Engineer: What is the target, and where is its site?

Analyst: It is a bacterial Ham1 family protein. The site follows a strand from Val117 to Thr125 and includes the neighbouring helix bearing His40, Lys41, Leu44 and Leu48.

Engineer: The target sequence is MDKILFITGNKEKLREVRALIPAIQDIDMELPEIQEIDAHKIILAKLLEAKKHQLSSFIVEDTSLYLDSMNGLPGPLAKWFEKTIGIEGIYALTETFKNARATARALIGYAEENGTVHFFEGSLTGTVVAPRGTDGFGWDAIFQPDGYAKTFAEMLPEEKGQCSMRKIAVEALRNYLAQRTTTEEVSS

The starting design, a 66-residue minibinder, is RFQFDRSELQRFADELQRRYGGRLRIRVTMEDFPNGSAMHMVLEFDDDDDFDDFFDFDFDDDRRRR

The predicted pose of the binder on its target:
Amino acid sequence: MDKILFITGNKEKLREVRALIPAIQDIDMELPEIQEIDAHKIILAKLLEAKKHQLSSFIVEDTSLYLDSMNGLPGPLAKWFEKTIGIEGIYALTETFKNARATARALIGYAEENGTVHFFEGSLTGTVVAPRGTDGFGWDAIFQPDGYAKTFAEMLPEEKGQCSMRKIAVEALRNYLAQRTTTEEVSS
Amino acid sequence: RFQFDRSELQRFADELQRRYGGRLRIRVTMEDFPNGSAMHMVLEFDDDDDFDDFFDFDFDDDRRRR
Repeated sequence: MDKILFITGNKEKLREVRALIPAIQDIDMELPEIQEIDAHKIILAKLLEAKKHQLSSFIVEDTSLYLDSMNGLPGPLAKWFEKTIGIEGIYALTETFKNARATARALIGYAEENGTVHFFEGSLTGTVVAPRGTDGFGWDAIFQPDGYAKTFAEMLPEEKGQCSMRKIAVEALRNYLAQRTTTEEVSS
Repeated sequence: RFQFDRSELQRFADELQRRYGGRLRIRVTMEDFPNGSAMHMVLEFDDDDDFDDFFDFDFDDDRRRR
């Protein structure tokens, strides 16, 4: 099995990924942060740059928040909104436009050593609410996924790990890796 | 609404097909749930040299910043 390196400086993301795929190792590599609305382009640029630095299999991850009231913005630019108007500002925007519907997305890019590139996406619909809770990171305190009475920041780490969009994406990756291993054993 | 994500995926796939045509094979699998979805997209080049060309081209596009 090829060694897979998760390029991240976010310890919380790393913990969530390794909970599902313990064999994944991390690497802290400086990559260009391109500014794009399309998360696939952001992910692809990171993977292509990482391949210049060393010959390995890599994963990278983008977490995005899409507001119906803003026709999908901020999307991958959520960090900019957080740093400028804050999560309180994001909530205020949804109140002003009278539409709190949102989609949370985790997009994982996986580059195999042979050049094959994969995208694995998990998404959840939900509602932007007044900030509640103190766990998690980013905009977790304002996102309440459909089917839950809590924001991500009100959930225990284990509870979030059982329902988040990142869990969905990482499970898809895990299933692919397991299926690939079974196919390789049969073919050889 | 999750329909927004489908449009983005289609635009991205269309752009890649316009740039690389038959040199690049794209496969997409999707699953919808009541409150979410999962997606898996695979990008495969027919030749290792095609992947190298893909890499060079994308960096040239990023130089729009002057």

Analyst: The binder's second strand pairs with that target strand, while its first helix and a later loop rest alongside. Every structure and binding outcome here is computed, not measured.

Engineer: Binder Glu8 forms a salt bridge with target Arg105 near like-charged Asp38, Met41 pairs with target Phe119, and Phe51 touches target Leu48, Lys51 and Val117. Would you expect p.Glu8Gln+p.Met41Phe+p.Phe51Leu to help engagement?

Analyst: No, it should hinder it greatly. No reliable pose emerges. Losing the charge pair or reshaping either hydrophobic contact could be responsible.

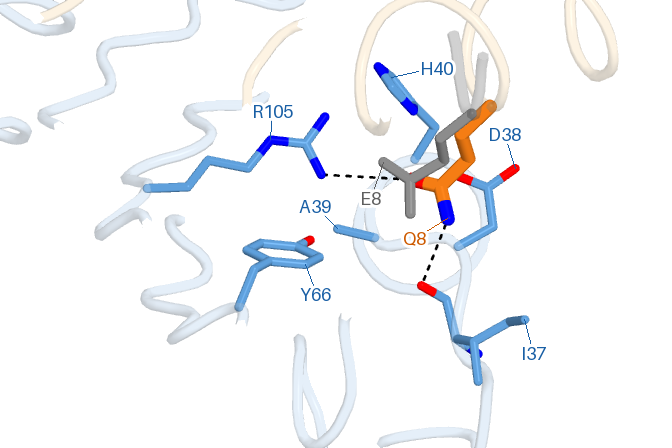
p.Glu8Gln near target Asp38, His40 and Arg105, with the old side chain gray, the new one orange and target residues blue. Here and below, any dashes link polar atoms that lie close in one sampled model; only those that persist from model to model count as bonds in the text.

Engineer: Binder Leu9 rests on target His40, Met39 pairs with target Glu121, and Glu44 grazes target Thr116. What does p.Leu9Thr+p.Met39Ile+p.Glu44Gly do to affinity?

Analyst: It sharply reduces predicted affinity. Ile39 keeps the pairing, but Thr9 only brushes target His40 and Glu121, and Gly44 makes no lasting contact. Thinner packing or a floppier strand may contribute.

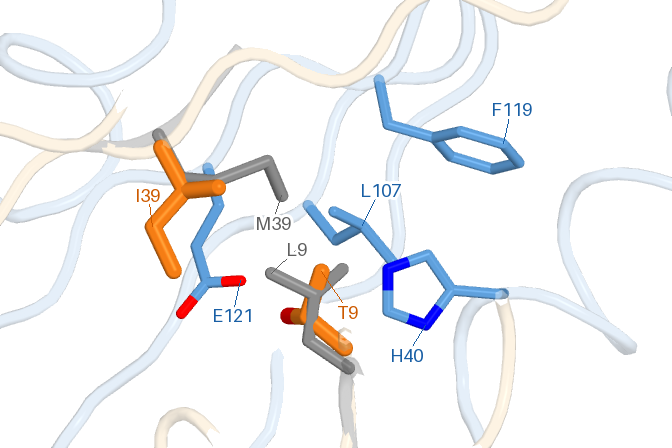
p.Met39Ile and p.Leu9Thr near target His40, Phe119 and Glu121.

Engineer: The binder's own His40 hydrogen-bonds to target His118 and lies against Phe120 and Tyr176. What verdict would you give p.His40Arg?

Analyst: Very unfavourable; predicted binding falls steeply, with no dependable pose. A long, charged chain probably cannot substitute for a compact ring among those aromatics.

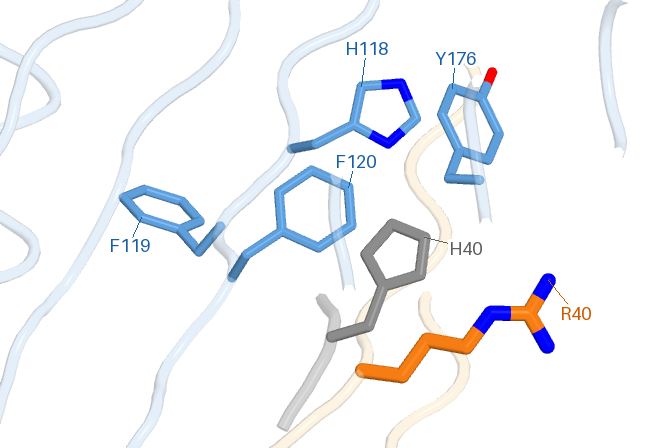
p.His40Arg, overlaid on the earlier pose, near target His118, Phe120 and Tyr176.

Engineer: Binder Asn35 hydrogen-bonds to target Thr125 and the backbone of Asp146. Should p.Asn35His help?

Analyst: No, predicted engagement seems unaffected. Histidine keeps the Thr125 bonds and trades the Asp146 bond for packing, apparently an even exchange. The starting sequence remains the working design.

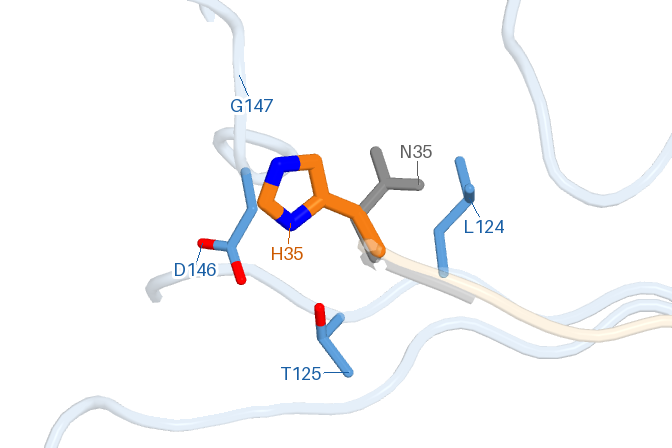
p.Asn35His near target Thr125 and Asp146.

Engineer: Binder Asp5 has no stable contact, Gly36 skims target Ser123 through Thr125, and Met41 sits on target Phe119. How does p.Asp5Met+p.Gly36Ala+p.Met41Leu affect affinity?

Analyst: It raises predicted affinity, and this becomes the working design. Met5 reaches target Tyr66, Thr103, Arg105 and Glu121, Ala36 makes only light contact, and Leu41 keeps methionine's contacts. Binder Phe2 and Glu8 gain interactions, while Asn35 and Ser37 lose some hydrogen bonds. The surface covered by Met5 is a plausible cause, though three replacements arrive together.

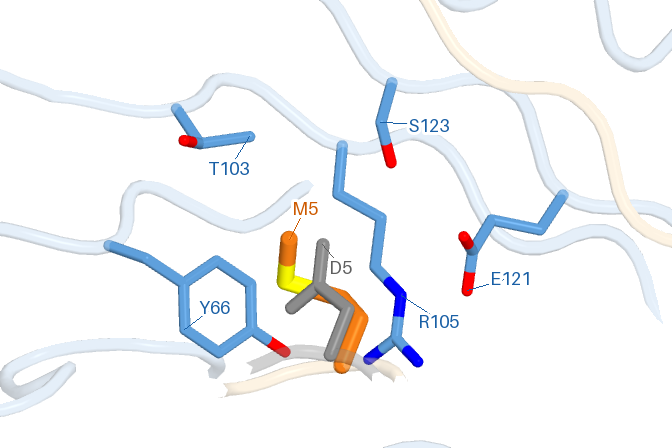
p.Asp5Met near target Tyr66, Thr103, Arg105 and Glu121.

Engineer: Binder Ala38 grazes target Glu121 and Ile168, Asp48 holds no contact, and Phe51 lies on target Leu47, Leu48 and Val117. Your verdict on p.Ala38Ile+p.Asp48Ser+p.Phe51Tyr?

Analyst: Unfavourable; modelled binding goes down. Ile38 packs against target Ile168 and Ser48 stays free, but Tyr51 exchanges its hydrophobic contacts for a hydrogen bond to target Lys51. That may be a poor trade, and the binder's helix also loses contacts.

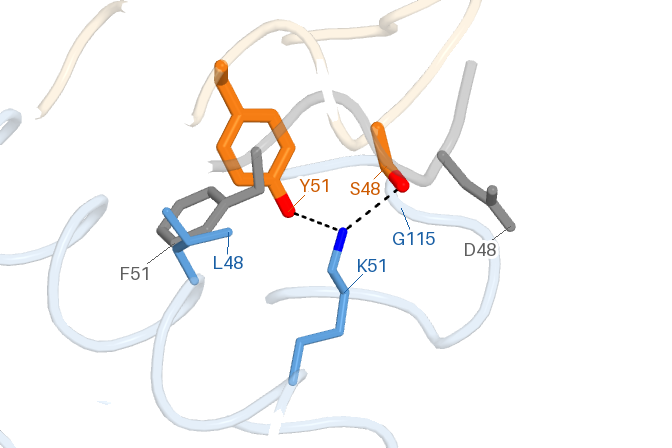
p.Phe51Tyr and p.Asp48Ser near target Leu48 and Lys51, with the old binder overlaid on the new pose.

Engineer: Binder His40 still meets target His118, Phe120 and Tyr176. Would you expect p.His40Asn to improve engagement?

Analyst: No, it should hinder it severely. Asparagine retains only the Phe120 contact. Since arginine also fares badly, the site probably needs histidine's combination of a flat ring and hydrogen bonding.

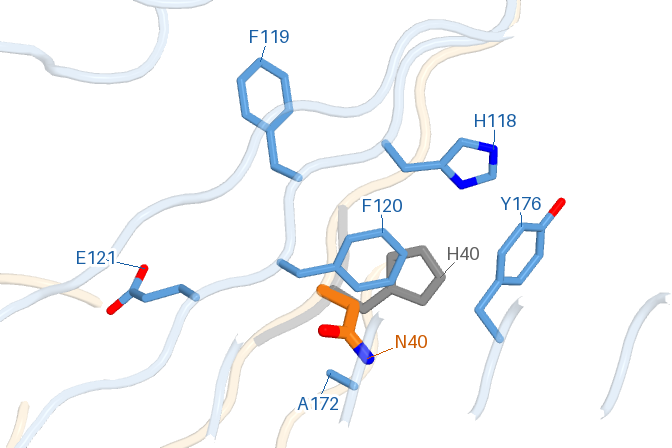
p.His40Asn near target His118, Phe120 and Tyr176.

Engineer: Binder Phe54 has no persistent target contact in the working design. What does p.Phe54Leu do to affinity?

Analyst: It leaves predicted affinity about the same. Leucine makes no persistent contact either, so little seems to be at stake. Phe54 stays.

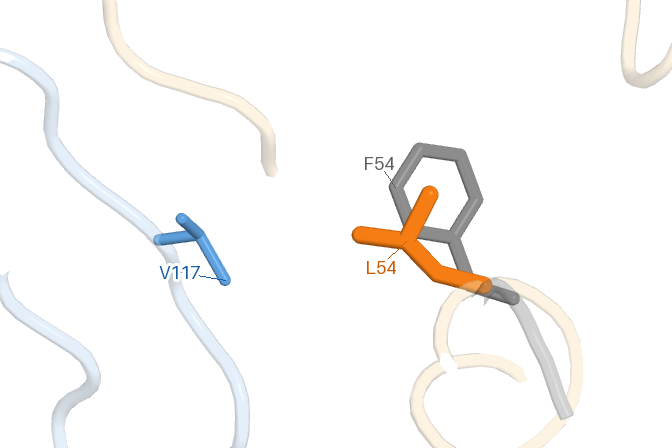
p.Phe54Leu near target Val117.

Engineer: Binder Leu43 pairs with the backbone of target Val117 and touches Phe119. How do you judge p.Leu43Ile?

Analyst: Neutral; computed binding is flat. Isoleucine preserves both interactions, suggesting that either branching pattern fits. Leu43 stays.

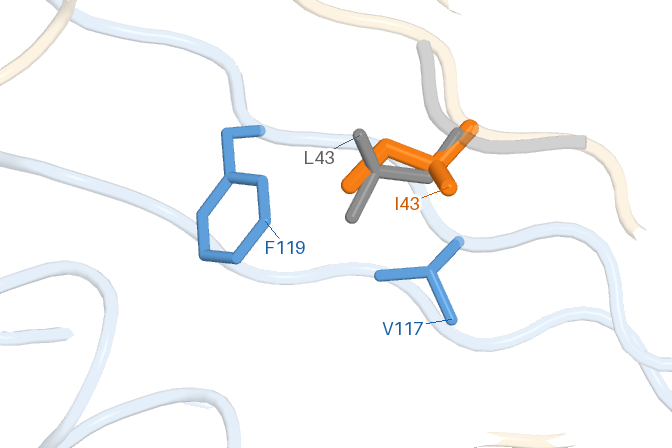
p.Leu43Ile near target Val117 and Phe119.

Engineer: Binder Ala36 brushes target Ser123, Leu124 and Ile168, Asp48 is free, and Asp52 grazes target Leu48. Should p.Ala36Leu+p.Asp48Gly+p.Asp52Glu help?

Analyst: No, predicted engagement suffers badly, and no credible pose forms. Leucine may crowd the paired strands, but the loop replacements could also matter.

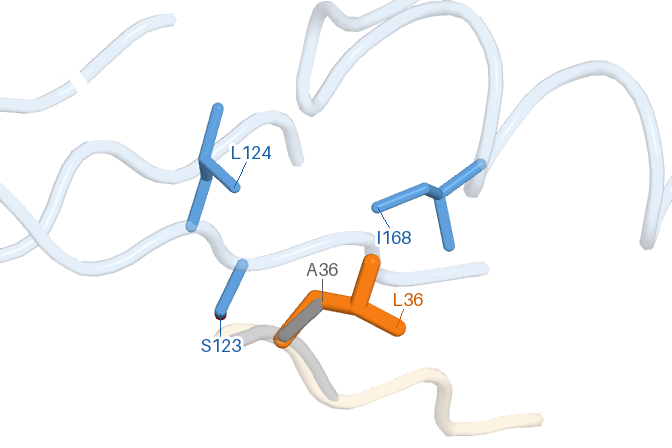
p.Ala36Leu near target Ser123, Leu124 and Ile168.

Engineer: Binder Leu41 pairs with and packs against target Phe119. What does the reversion p.Leu41Met do to affinity?

Analyst: It leaves predicted affinity essentially alone, with both interactions intact. Leu41 stays, but this suggests the earlier gain owes more to Met5, Ala36 or both.

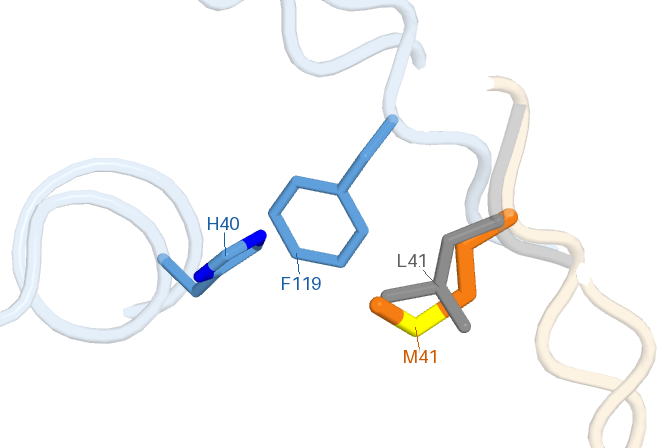
p.Leu41Met near target His40 and Phe119.

Engineer: Binder Phe12 nestles among target His40, Lys41, Leu44 and Phe119. Binder Val42 touches target His118, and Phe55 touches target Leu44 and Leu48. What is the verdict on p.Phe12Tyr+p.Val42Ile+p.Phe55Tyr?

Analyst: Strongly unfavourable; predicted binding drops, and the pose becomes uncertain. Hydroxyls may be costly to bury against these largely nonpolar surfaces, though the extra bulk of Ile42 cannot be excluded.

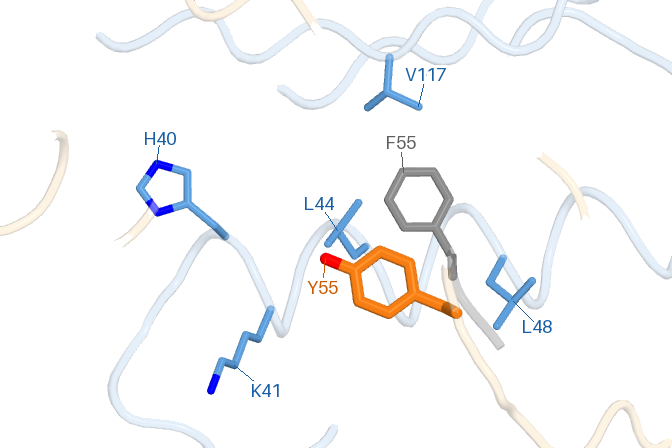
p.Phe55Tyr, overlaid on the earlier pose, near target Lys41, Leu44 and Leu48.

Engineer: Binder Phe4 covers target Tyr66, Asn71 and Gly72. Would you expect p.Phe4Met to aid engagement?

Analyst: No, it seems unaffected in the prediction. Methionine loses Tyr66 but keeps the other two, so a ring appears optional here. Phe4 stays.

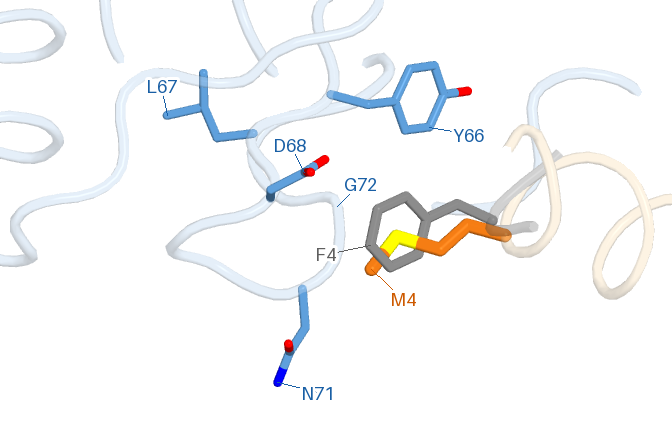
p.Phe4Met near target Tyr66, Asn71 and Gly72.

Engineer: Binder Asn35 now bonds to target Thr125 and simply packs against Asp146. How does p.Asn35Tyr affect affinity?

Analyst: Predicted affinity hardly moves. Tyrosine keeps those contacts and reaches target Gly147, and binder Asp52 gains a salt bridge to target Lys51, without evident benefit. Asn35 stays.

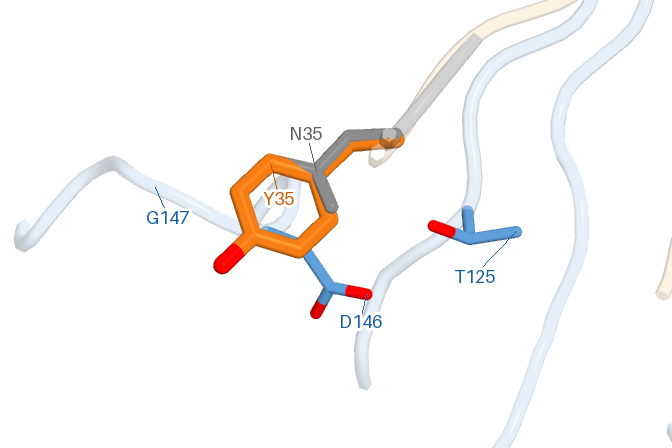
p.Asn35Tyr near target Thr125, Asp146 and Gly147.

Engineer: Binder Phe12 remains against target His40, Lys41, Leu44 and Phe119. What verdict would you give p.Phe12Lys?

Analyst: Very unfavourable; modelled binding plunges, leaving no trustworthy pose. Lysine removes the ring and puts positive charge beside target Lys41. With the tyrosine-containing design, this suggests a need for nonpolar bulk.

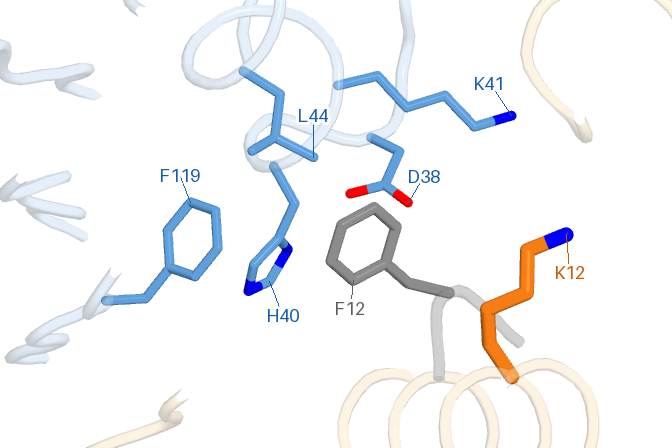
p.Phe12Lys near target His40, Lys41, Leu44 and Phe119.

Engineer: With binder Asn35 still against target Thr125 and Asp146, should p.Asn35His help the current working design?

Analyst: Yes, it is predicted to help, and it is carried forward. His35 keeps the same contacts, while binder Asp50 and Asp52 gain salt bridges to target Lys51. Unlike in the starting design, asparagine has no Asp146 hydrogen bond to give up, which may matter. Still, tyrosine brings no gain here, and the local contacts do not explain the difference.

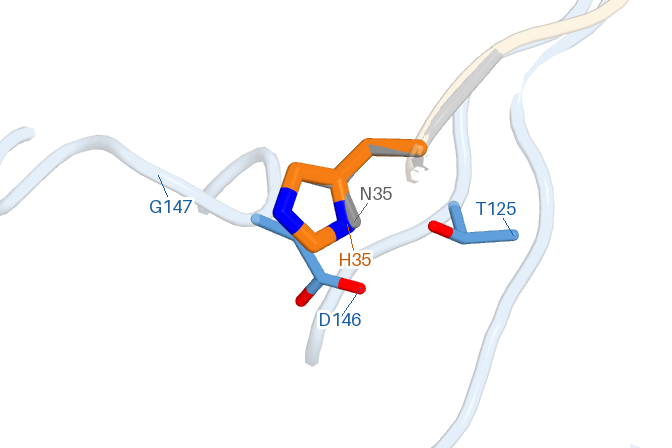
p.Asn35His near target Thr125, Asp146 and Gly147.

Engineer: Which design is best overall?

Analyst: The one carrying p.Asp5Met+p.Asn35His+p.Gly36Ala+p.Met41Leu, which has a confidently modelled interface and better predicted binding than the start.

Its sequence is RFQFMRSELQRFADELQRRYGGRLRIRVTMEDFPHASAMHLVLEFDDDDDFDDFFDFDFDDDRRRR

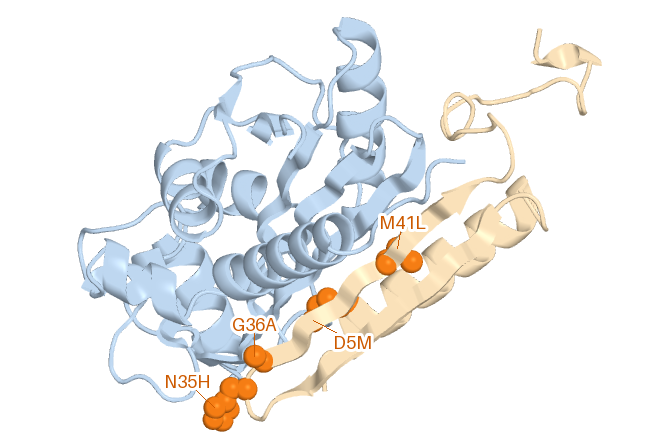
The final complex, with the target pale blue, the binder pale orange and side chains that differ from the start as orange spheres.

Engineer: What does this target want from a binder?

Analyst: The predictions favour backbone pairing along target Val117 to Thr125, with side chains anchoring both faces of the sheet. Single replacements make the clearest case for binder His40, against target His118, Phe120 and Tyr176, and binder Phe12, between the target's helix and Phe119. Binder positions 41 and 43 take medium hydrophobic side chains, while 4 and 54 tolerate nonaromatic hydrophobic ones. His35 is favoured once the other retained replacements are present.

Grouped replacements give weaker support for binder Met5 over target Tyr66 and Arg105, Glu8 paired with target Arg105, Leu9 on target His40, a small residue at 36, and phenylalanines at 51 and 55 against target Leu48. Acidic loop residues may also suit target Lys51. The predictions argue against lysine at binder 12, arginine or asparagine at 40 and, less certainly, bulk at 36 or hydroxyls on the phenylalanines at 12, 51 and 55.